# Tuning a nanobody against Bgt-51569

The target is Bgt-51569, from Blumeria graminis: MRFLVTASTAALGYLFLLVPSVLGGITYWCGPGEEFSSDLADFYARQAGSGQVLNGDPKSPDYEVYRAHRFYGTNNSREPRIYLVQVVSVEPRIRMWRSEKRGWRACTML

The starting binder is a 122-residue nanobody (VHH): QVQLVETGGGLVQAGGSLRLSCAASGNISRFSGIGWYRQAPGKQRELVAAIFGNGSTHYADSVQGRFTISRDNAKNAVYLQMNSLTPEDTAVYFCNAASSYLSASDDDYTYWGQGTQVTVSS

The site centres on a target helix presenting acidic D39, hydrophobic L40, F43 and Y44, basic R46 and polar Q47. The binder's CDR2 loop and framework cover much of this helix, while its CDR3 loop runs past target R46 toward target R67, V87, R93 and I94.

All structures and outcomes here are computed predictions, with no binding measured. Numbering is sequential along each chain and follows no antibody scheme. Residues belong to the binder unless labelled as the target's.

## Trial 1: F to I at position 52, S to I at 100, L to I at 102

Q: Do these isoleucines improve complementarity with the target?

A: No, predicted binding worsens greatly. F52 originally packs against target D39, L40 and F43, S100's backbone hydrogen-bonds to target R46, and L102 reaches target V87 and I94. The variant has no reliable pose; isoleucine's branching near the backbone may fit poorly.

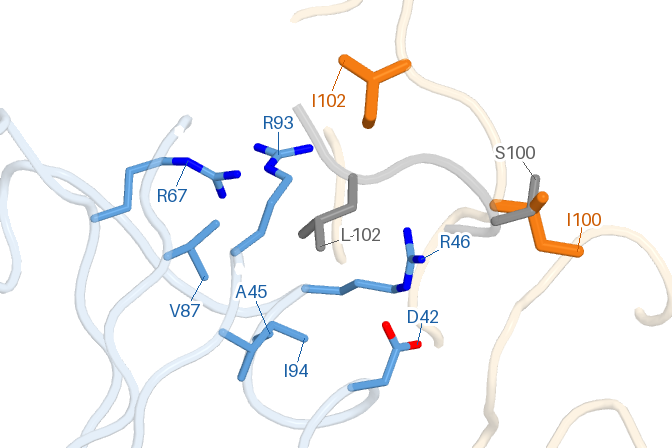
Isoleucines 100 and 102 are overlaid on the earlier pose near target R46, V87 and I94, with old side chains gray, new ones orange and target residues blue. Throughout, dashed lines are the polar contacts of just the one model drawn; the text follows the consensus of the predictions, so the two can differ.

## Trial 2: H to W at position 58, N to L at 96

Q: What is the binding outcome of this pair?

A: A large predicted reduction, with no dependable pose. H58 rests on target L40, and N96 hydrogen-bonds to target Q47. Leucine's side chain cannot make that bond, though tryptophan's bulk could also be responsible.

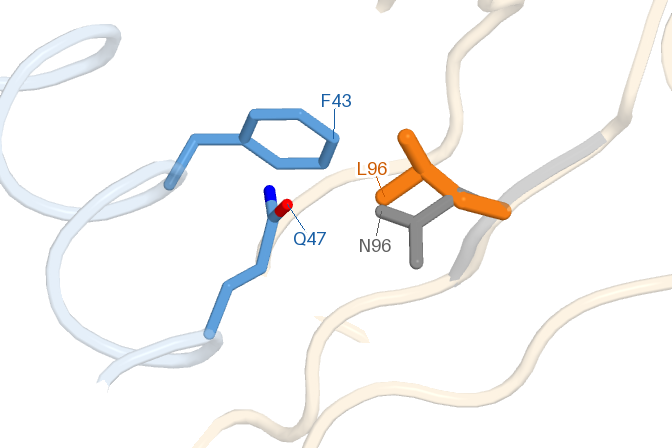
N to L at position 96 is overlaid on the earlier pose near target F43 and Q47.

## Trial 3: G to F at position 33, Y to F at 101

Q: Does this variant gain or lose affinity compared with the running best?

A: It loses much predicted affinity and cannot be placed confidently. G33, in CDR1, grazes target F43, so a ring may crowd that spot. Y101 bonds to target R46 through its backbone, which phenylalanine could in principle preserve.

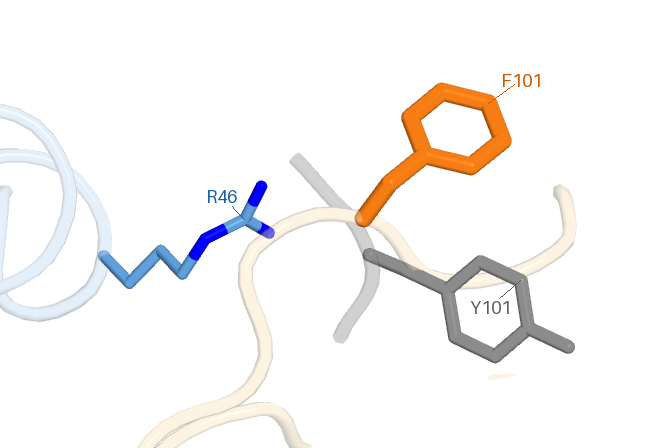
Y to F at position 101 is overlaid on the earlier pose beside target R46.

## Trial 4: G to L at position 33, G to T at 35, D to L at 107

Q: Do these substitutions improve the fit?

A: No, modelled binding worsens sharply, leaving the pose uncertain. Both glycines lightly touch target F43, while D107 has no stable contact. There may be little room for side chains at the glycines.

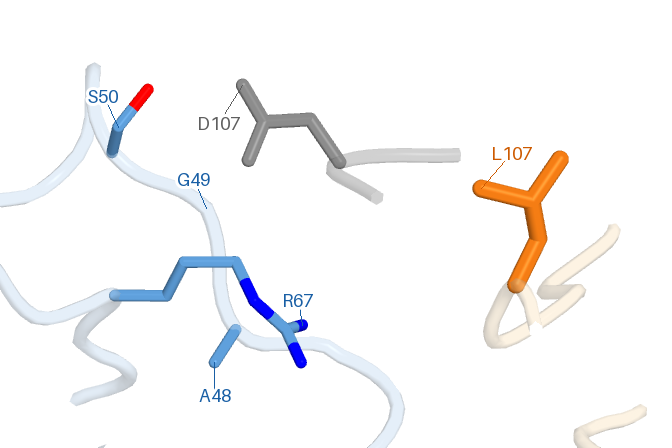
D to L at position 107 is overlaid on the earlier pose near target S50 and R67.

## Trial 5: Y to H at position 101, L to M at 102

Q: How does binding respond to this CDR3 pair?

A: With a large predicted reduction. Y101's backbone holds target R46, and L102 nestles among target A45, V87 and I94. Flexible methionine may fill that patch less well, but no trustworthy pose confirms this.

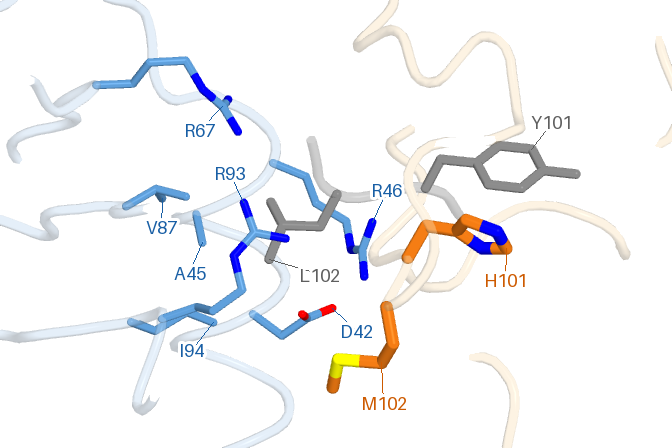
Histidine 101 and methionine 102 are overlaid on the earlier pose near target R46, V87 and I94.

## Trial 6: H to D at position 58, A to T at 104

Q: Is affinity gained or lost here?

A: Predicted affinity falls steeply, and no clear pose emerges. H58 originally leans on target L40, and A104 on target S89. A negative charge beside the target's hydrophobic L40 and acidic D39 is one plausible cost.

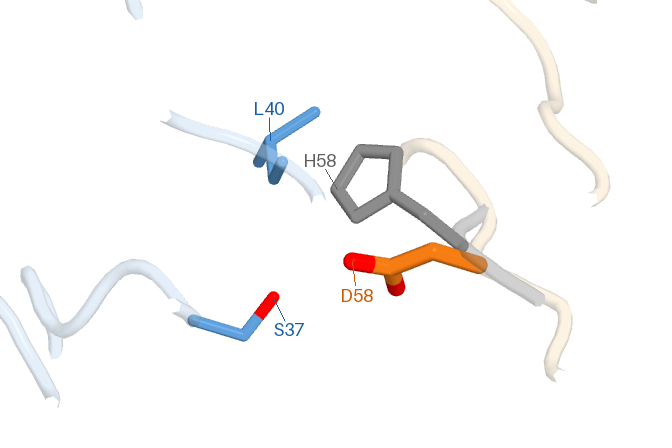
H to D at position 58 is overlaid on the earlier pose near target S37 and L40.

## Trial 7: G to T at position 33, D to W at 107

Q: Does this pair improve complementarity?

A: No, computed binding is far worse, with no settled pose. Threonine may crowd target F43, which G33 only brushes, while tryptophan adds bulk where D107 has no lasting contact.

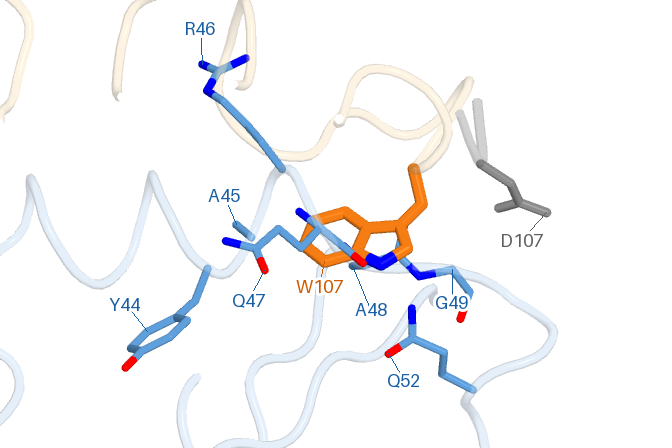
D to W at position 107 is overlaid on the earlier pose near target Q47, A48 and G49.

## Trial 8: F to L at position 52, S to R at 100

Q: What is the binding outcome of these substitutions?

A: A large predicted reduction, without a reliable pose. Leucine may cover target D39, L40 and F43 less well than F52's ring. S100 bonds to target R46 through its backbone, and arginine's own effect is not isolated.

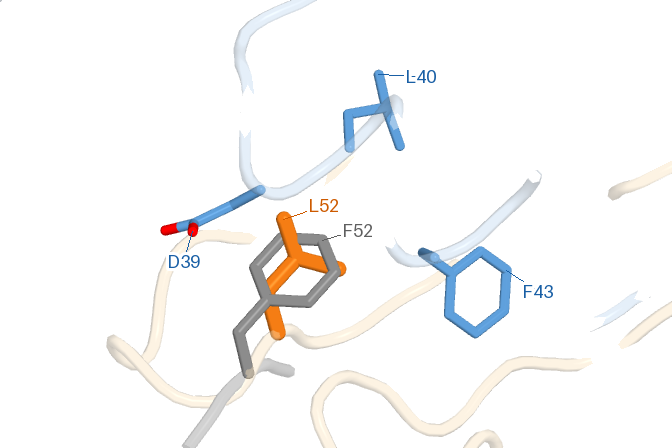
F to L at position 52 appears with target D39, L40 and F43.

## Trial 9: Y to S at position 101, Y to Q at 109

Q: Does replacing these CDR3 tyrosines gain or lose affinity?

A: It gains predicted affinity, and both substitutions enter the running best. Y101's backbone bond to target R46 fades to a light touch, S32 loses its bond to that arginine, and position 109 grazes it before and after. These contacts do not explain the gain.

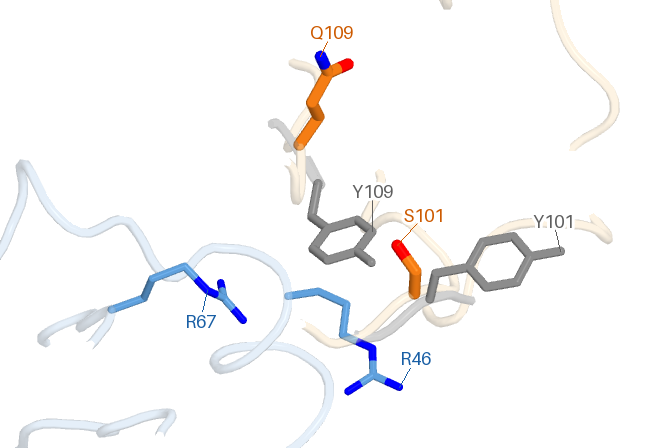
The new serine 101 and glutamine 109 appear with target R46 and R67.

## Trial 10: S to R at position 56, A to Q at 98, D to N at 106

Q: Do these substitutions improve the interface?

A: No, predicted binding is far worse, and the pose is unresolved. In the running best, S56 hydrogen-bonds to target D39, D106 to target S50, and A98 tucks against target F43 and R46. Glutamine may be too large for that space.

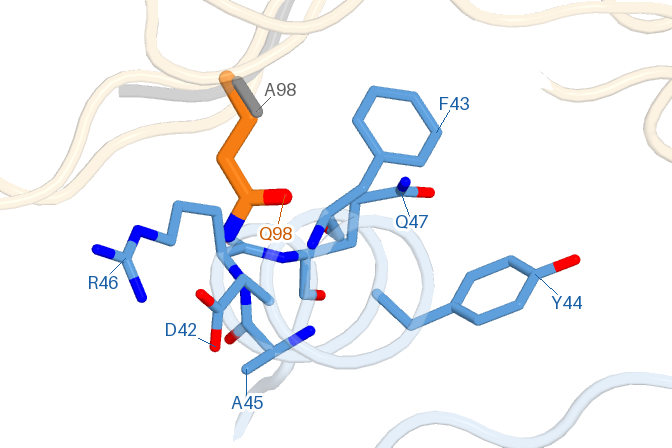
A to Q at position 98 is overlaid on the earlier pose near target F43 and R46.

## Trial 11: S to L at position 99, D to W at 108

Q: What happens to binding with this pair?

A: A predicted reduction. Position 99 goes from brushing target R46 to a backbone bond, D61 meets target T74, and position 108 still has no steady partner. However, L102 loses its packing against target A45, V87 and R93, which may outweigh the gains.

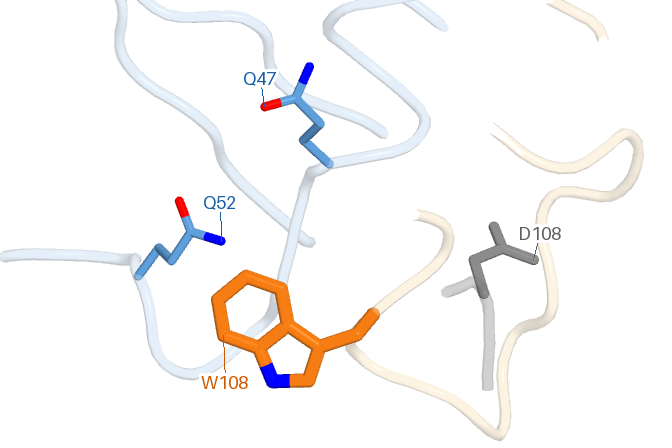
D to W at position 108 appears near target Q47 and Q52, with the old binder overlaid on the new pose.

## Trial 12: F to Y at position 52, N to S at 54, A to P at 98

Q: Does this variant gain or lose affinity?

A: It loses predicted affinity. The pose shifts, and all three positions disengage, giving up packing around target F43 and N54's bond to target D39. L102 also leaves target V87. Tyrosine's hydroxyl or proline's rigid backbone could drive the shift.

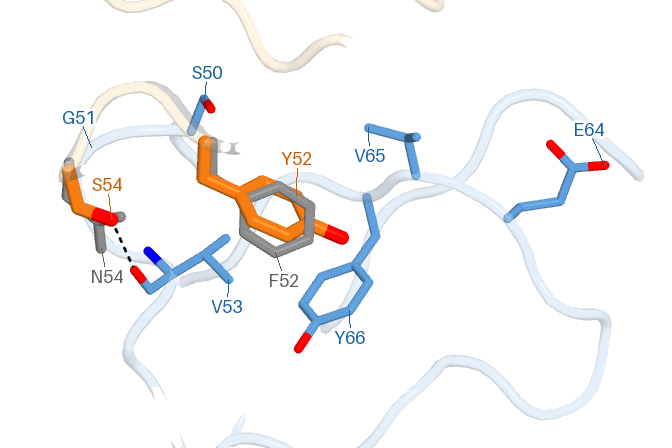
Tyrosine 52 and serine 54 appear near target S50, V53 and Y66, with the old binder overlaid on the new pose.

## Trial 13: H to N at position 58, A to P at 98, T to A at 110

Q: Does this combination improve complementarity?

A: No, modelled binding worsens greatly, with no convincing pose. H58 packs against target L40, and A98 and T110 against target R46. Smaller residues at 58 and 110 may thin that packing, and proline may distort CDR3.

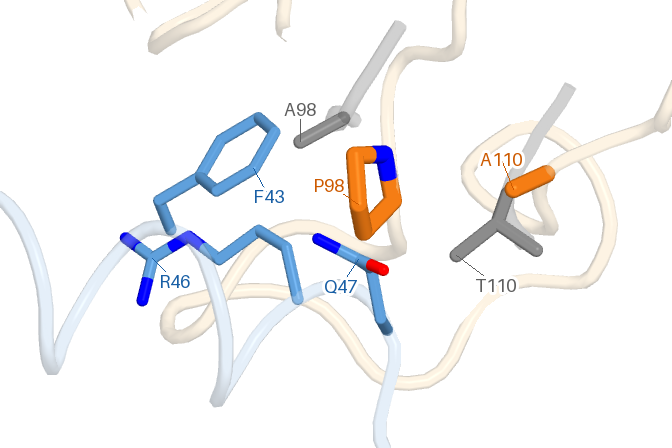
Proline 98 and alanine 110 are overlaid on the earlier pose near target F43, R46 and Q47.

## Trial 14: G to R at position 33, S to N at 56

Q: What is the binding outcome here?

A: A large predicted reduction, leaving the binder's placement uncertain. Arginine may not fit where G33 skims target F43, and the longer asparagine may miss S56's bond to target D39.

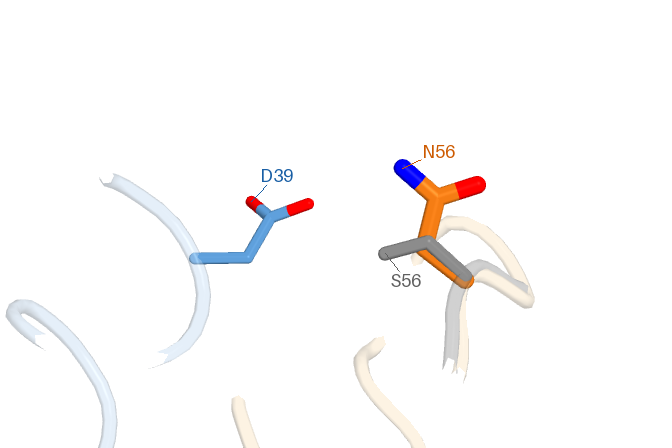
S to N at position 56 is overlaid on the earlier pose beside target D39.

## Trial 15: S to T at position 99, S to R at 100

Q: Is affinity gained or lost against the running best?

A: Predicted affinity rises, and both substitutions are carried forward. Both positions go from grazing target R46 to backbone hydrogen bonds with it. A104 gains packing against target Y66, although L102 lets go of target R93. The benefit may lie in loop shape, since neither new bond uses a binder side chain.

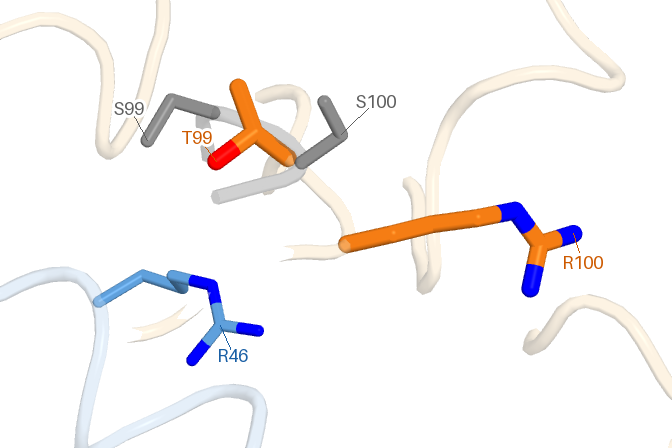
The new threonine 99 and arginine 100 appear with target R46.

## Trial 16: S to N at position 32, L to Y at 102

Q: Does this pair improve the fit?

A: No, predicted binding is far worse. Both new residues gain hydrogen bonds to target D42, but position 102 loses target V87, A104 leaves target Y66, and D106 loses its bonds to target S50. The larger tyrosine may push CDR3 out of place.

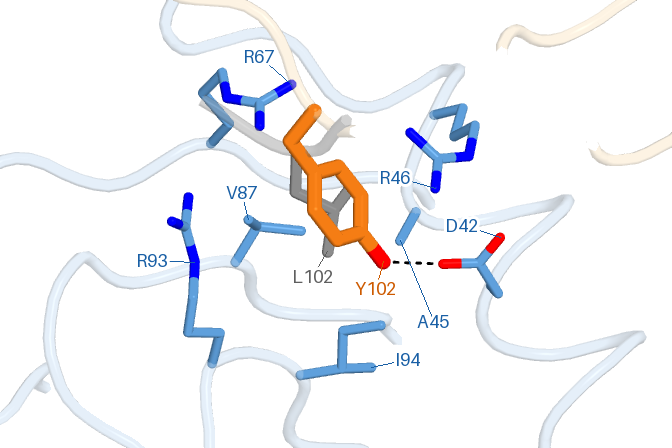
L to Y at position 102 appears with target D42, R46, V87 and I94.

## Trial 17: F to T at position 52, T to V at 99

Q: What do these substitutions do to binding?

A: They bring a large predicted reduction and no credible pose. Threonine probably cannot replace F52's broad contact with target D39, L40 and F43. Valine resembles T99 in shape, but the fate of its backbone bond to target R46 is unknown.

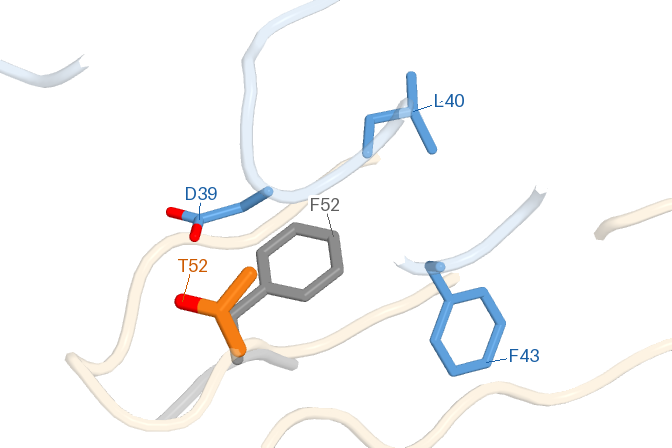
F to T at position 52 is overlaid on the earlier pose near target D39, L40 and F43.

## Trial 18: F to W at position 52, T to N at 99, S to V at 101

Q: Does this variant gain or lose affinity?

A: Neither; predicted affinity is about the same, and the running best stays. In a different pose, W52 leaves the helix for target Y72, T74, P80 and I82. Position 99 loses its bond to target R46, and V101 meets target F36 and T74. The new contacts may offset those lost.

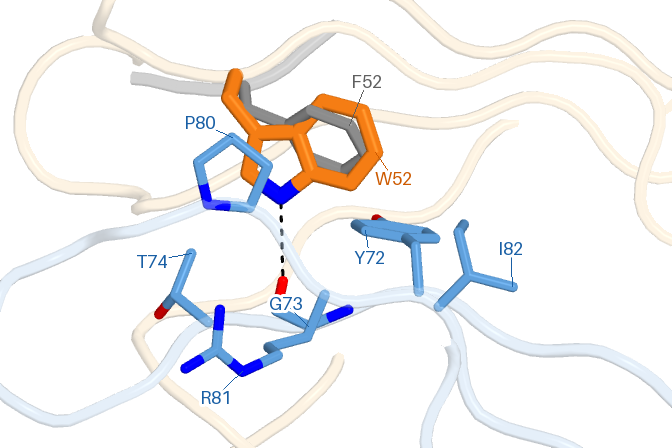
F to W at position 52 appears near target Y72, T74, P80 and I82, with the old binder overlaid on the new pose.

## Trial 19: G to S at position 53, N to S at 54, T to S at 110

Q: Do these serines improve complementarity?

A: Yes, predicted binding improves, and all three are kept. Position 53 still lacks a steady contact, 54 still bonds to target D39, and 110 still brushes target R46 and Q47. L102 regains its backbone bond to target R93, suggesting an indirect effect that cannot be assigned to one serine.

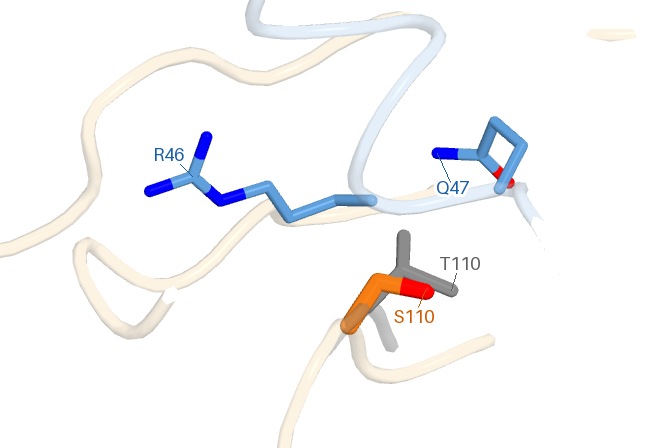
T to S at position 110 appears with target R46 and Q47.

## The resulting design

The overall best comes from trial 19: QVQLVETGGGLVQAGGSLRLSCAASGNISRFSGIGWYRQAPGKQRELVAAIFSSGSTHYADSVQGRFTISRDNAKNAVYLQMNSLTPEDTAVYFCNAATRSLSASDDDQSYWGQGTQVTVSS

It combines the substitutions of trials 9, 15 and 19, has a confidently modelled interface, and is predicted to bind far better than the start.

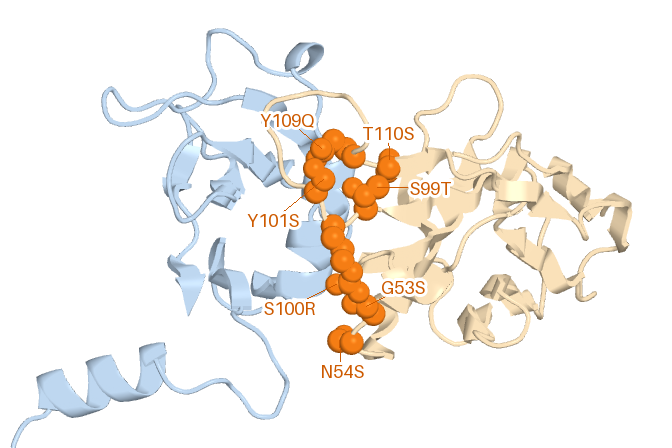
The whole complex shows the target in pale blue and the binder in pale orange, with substituted side chains as orange spheres.

## What this target wants

Because substitutions come in groups, single-position preferences are inferences. Around target L40 and F43, the predictions favor packing by F52, H58 and framework Y37 and L47, with small residues at 33, 35 and 98. Short polar side chains suit the edges: S54 and S56 for target D39, S32 for target D42, N96 for target Q47 and D106 for target S50.

In CDR3, they favor T99, R100 and S101 offering their backbone to target R46, the backbone of S103 and S105 holding target R67, and leucine at 102 against target V87 and I94.

They disfavor combinations that add a side chain at 33, remove the ring at 52, or replace H58, A98 or L102. An added hydrogen bond is not expected to help if the existing CDR3 contacts loosen with it.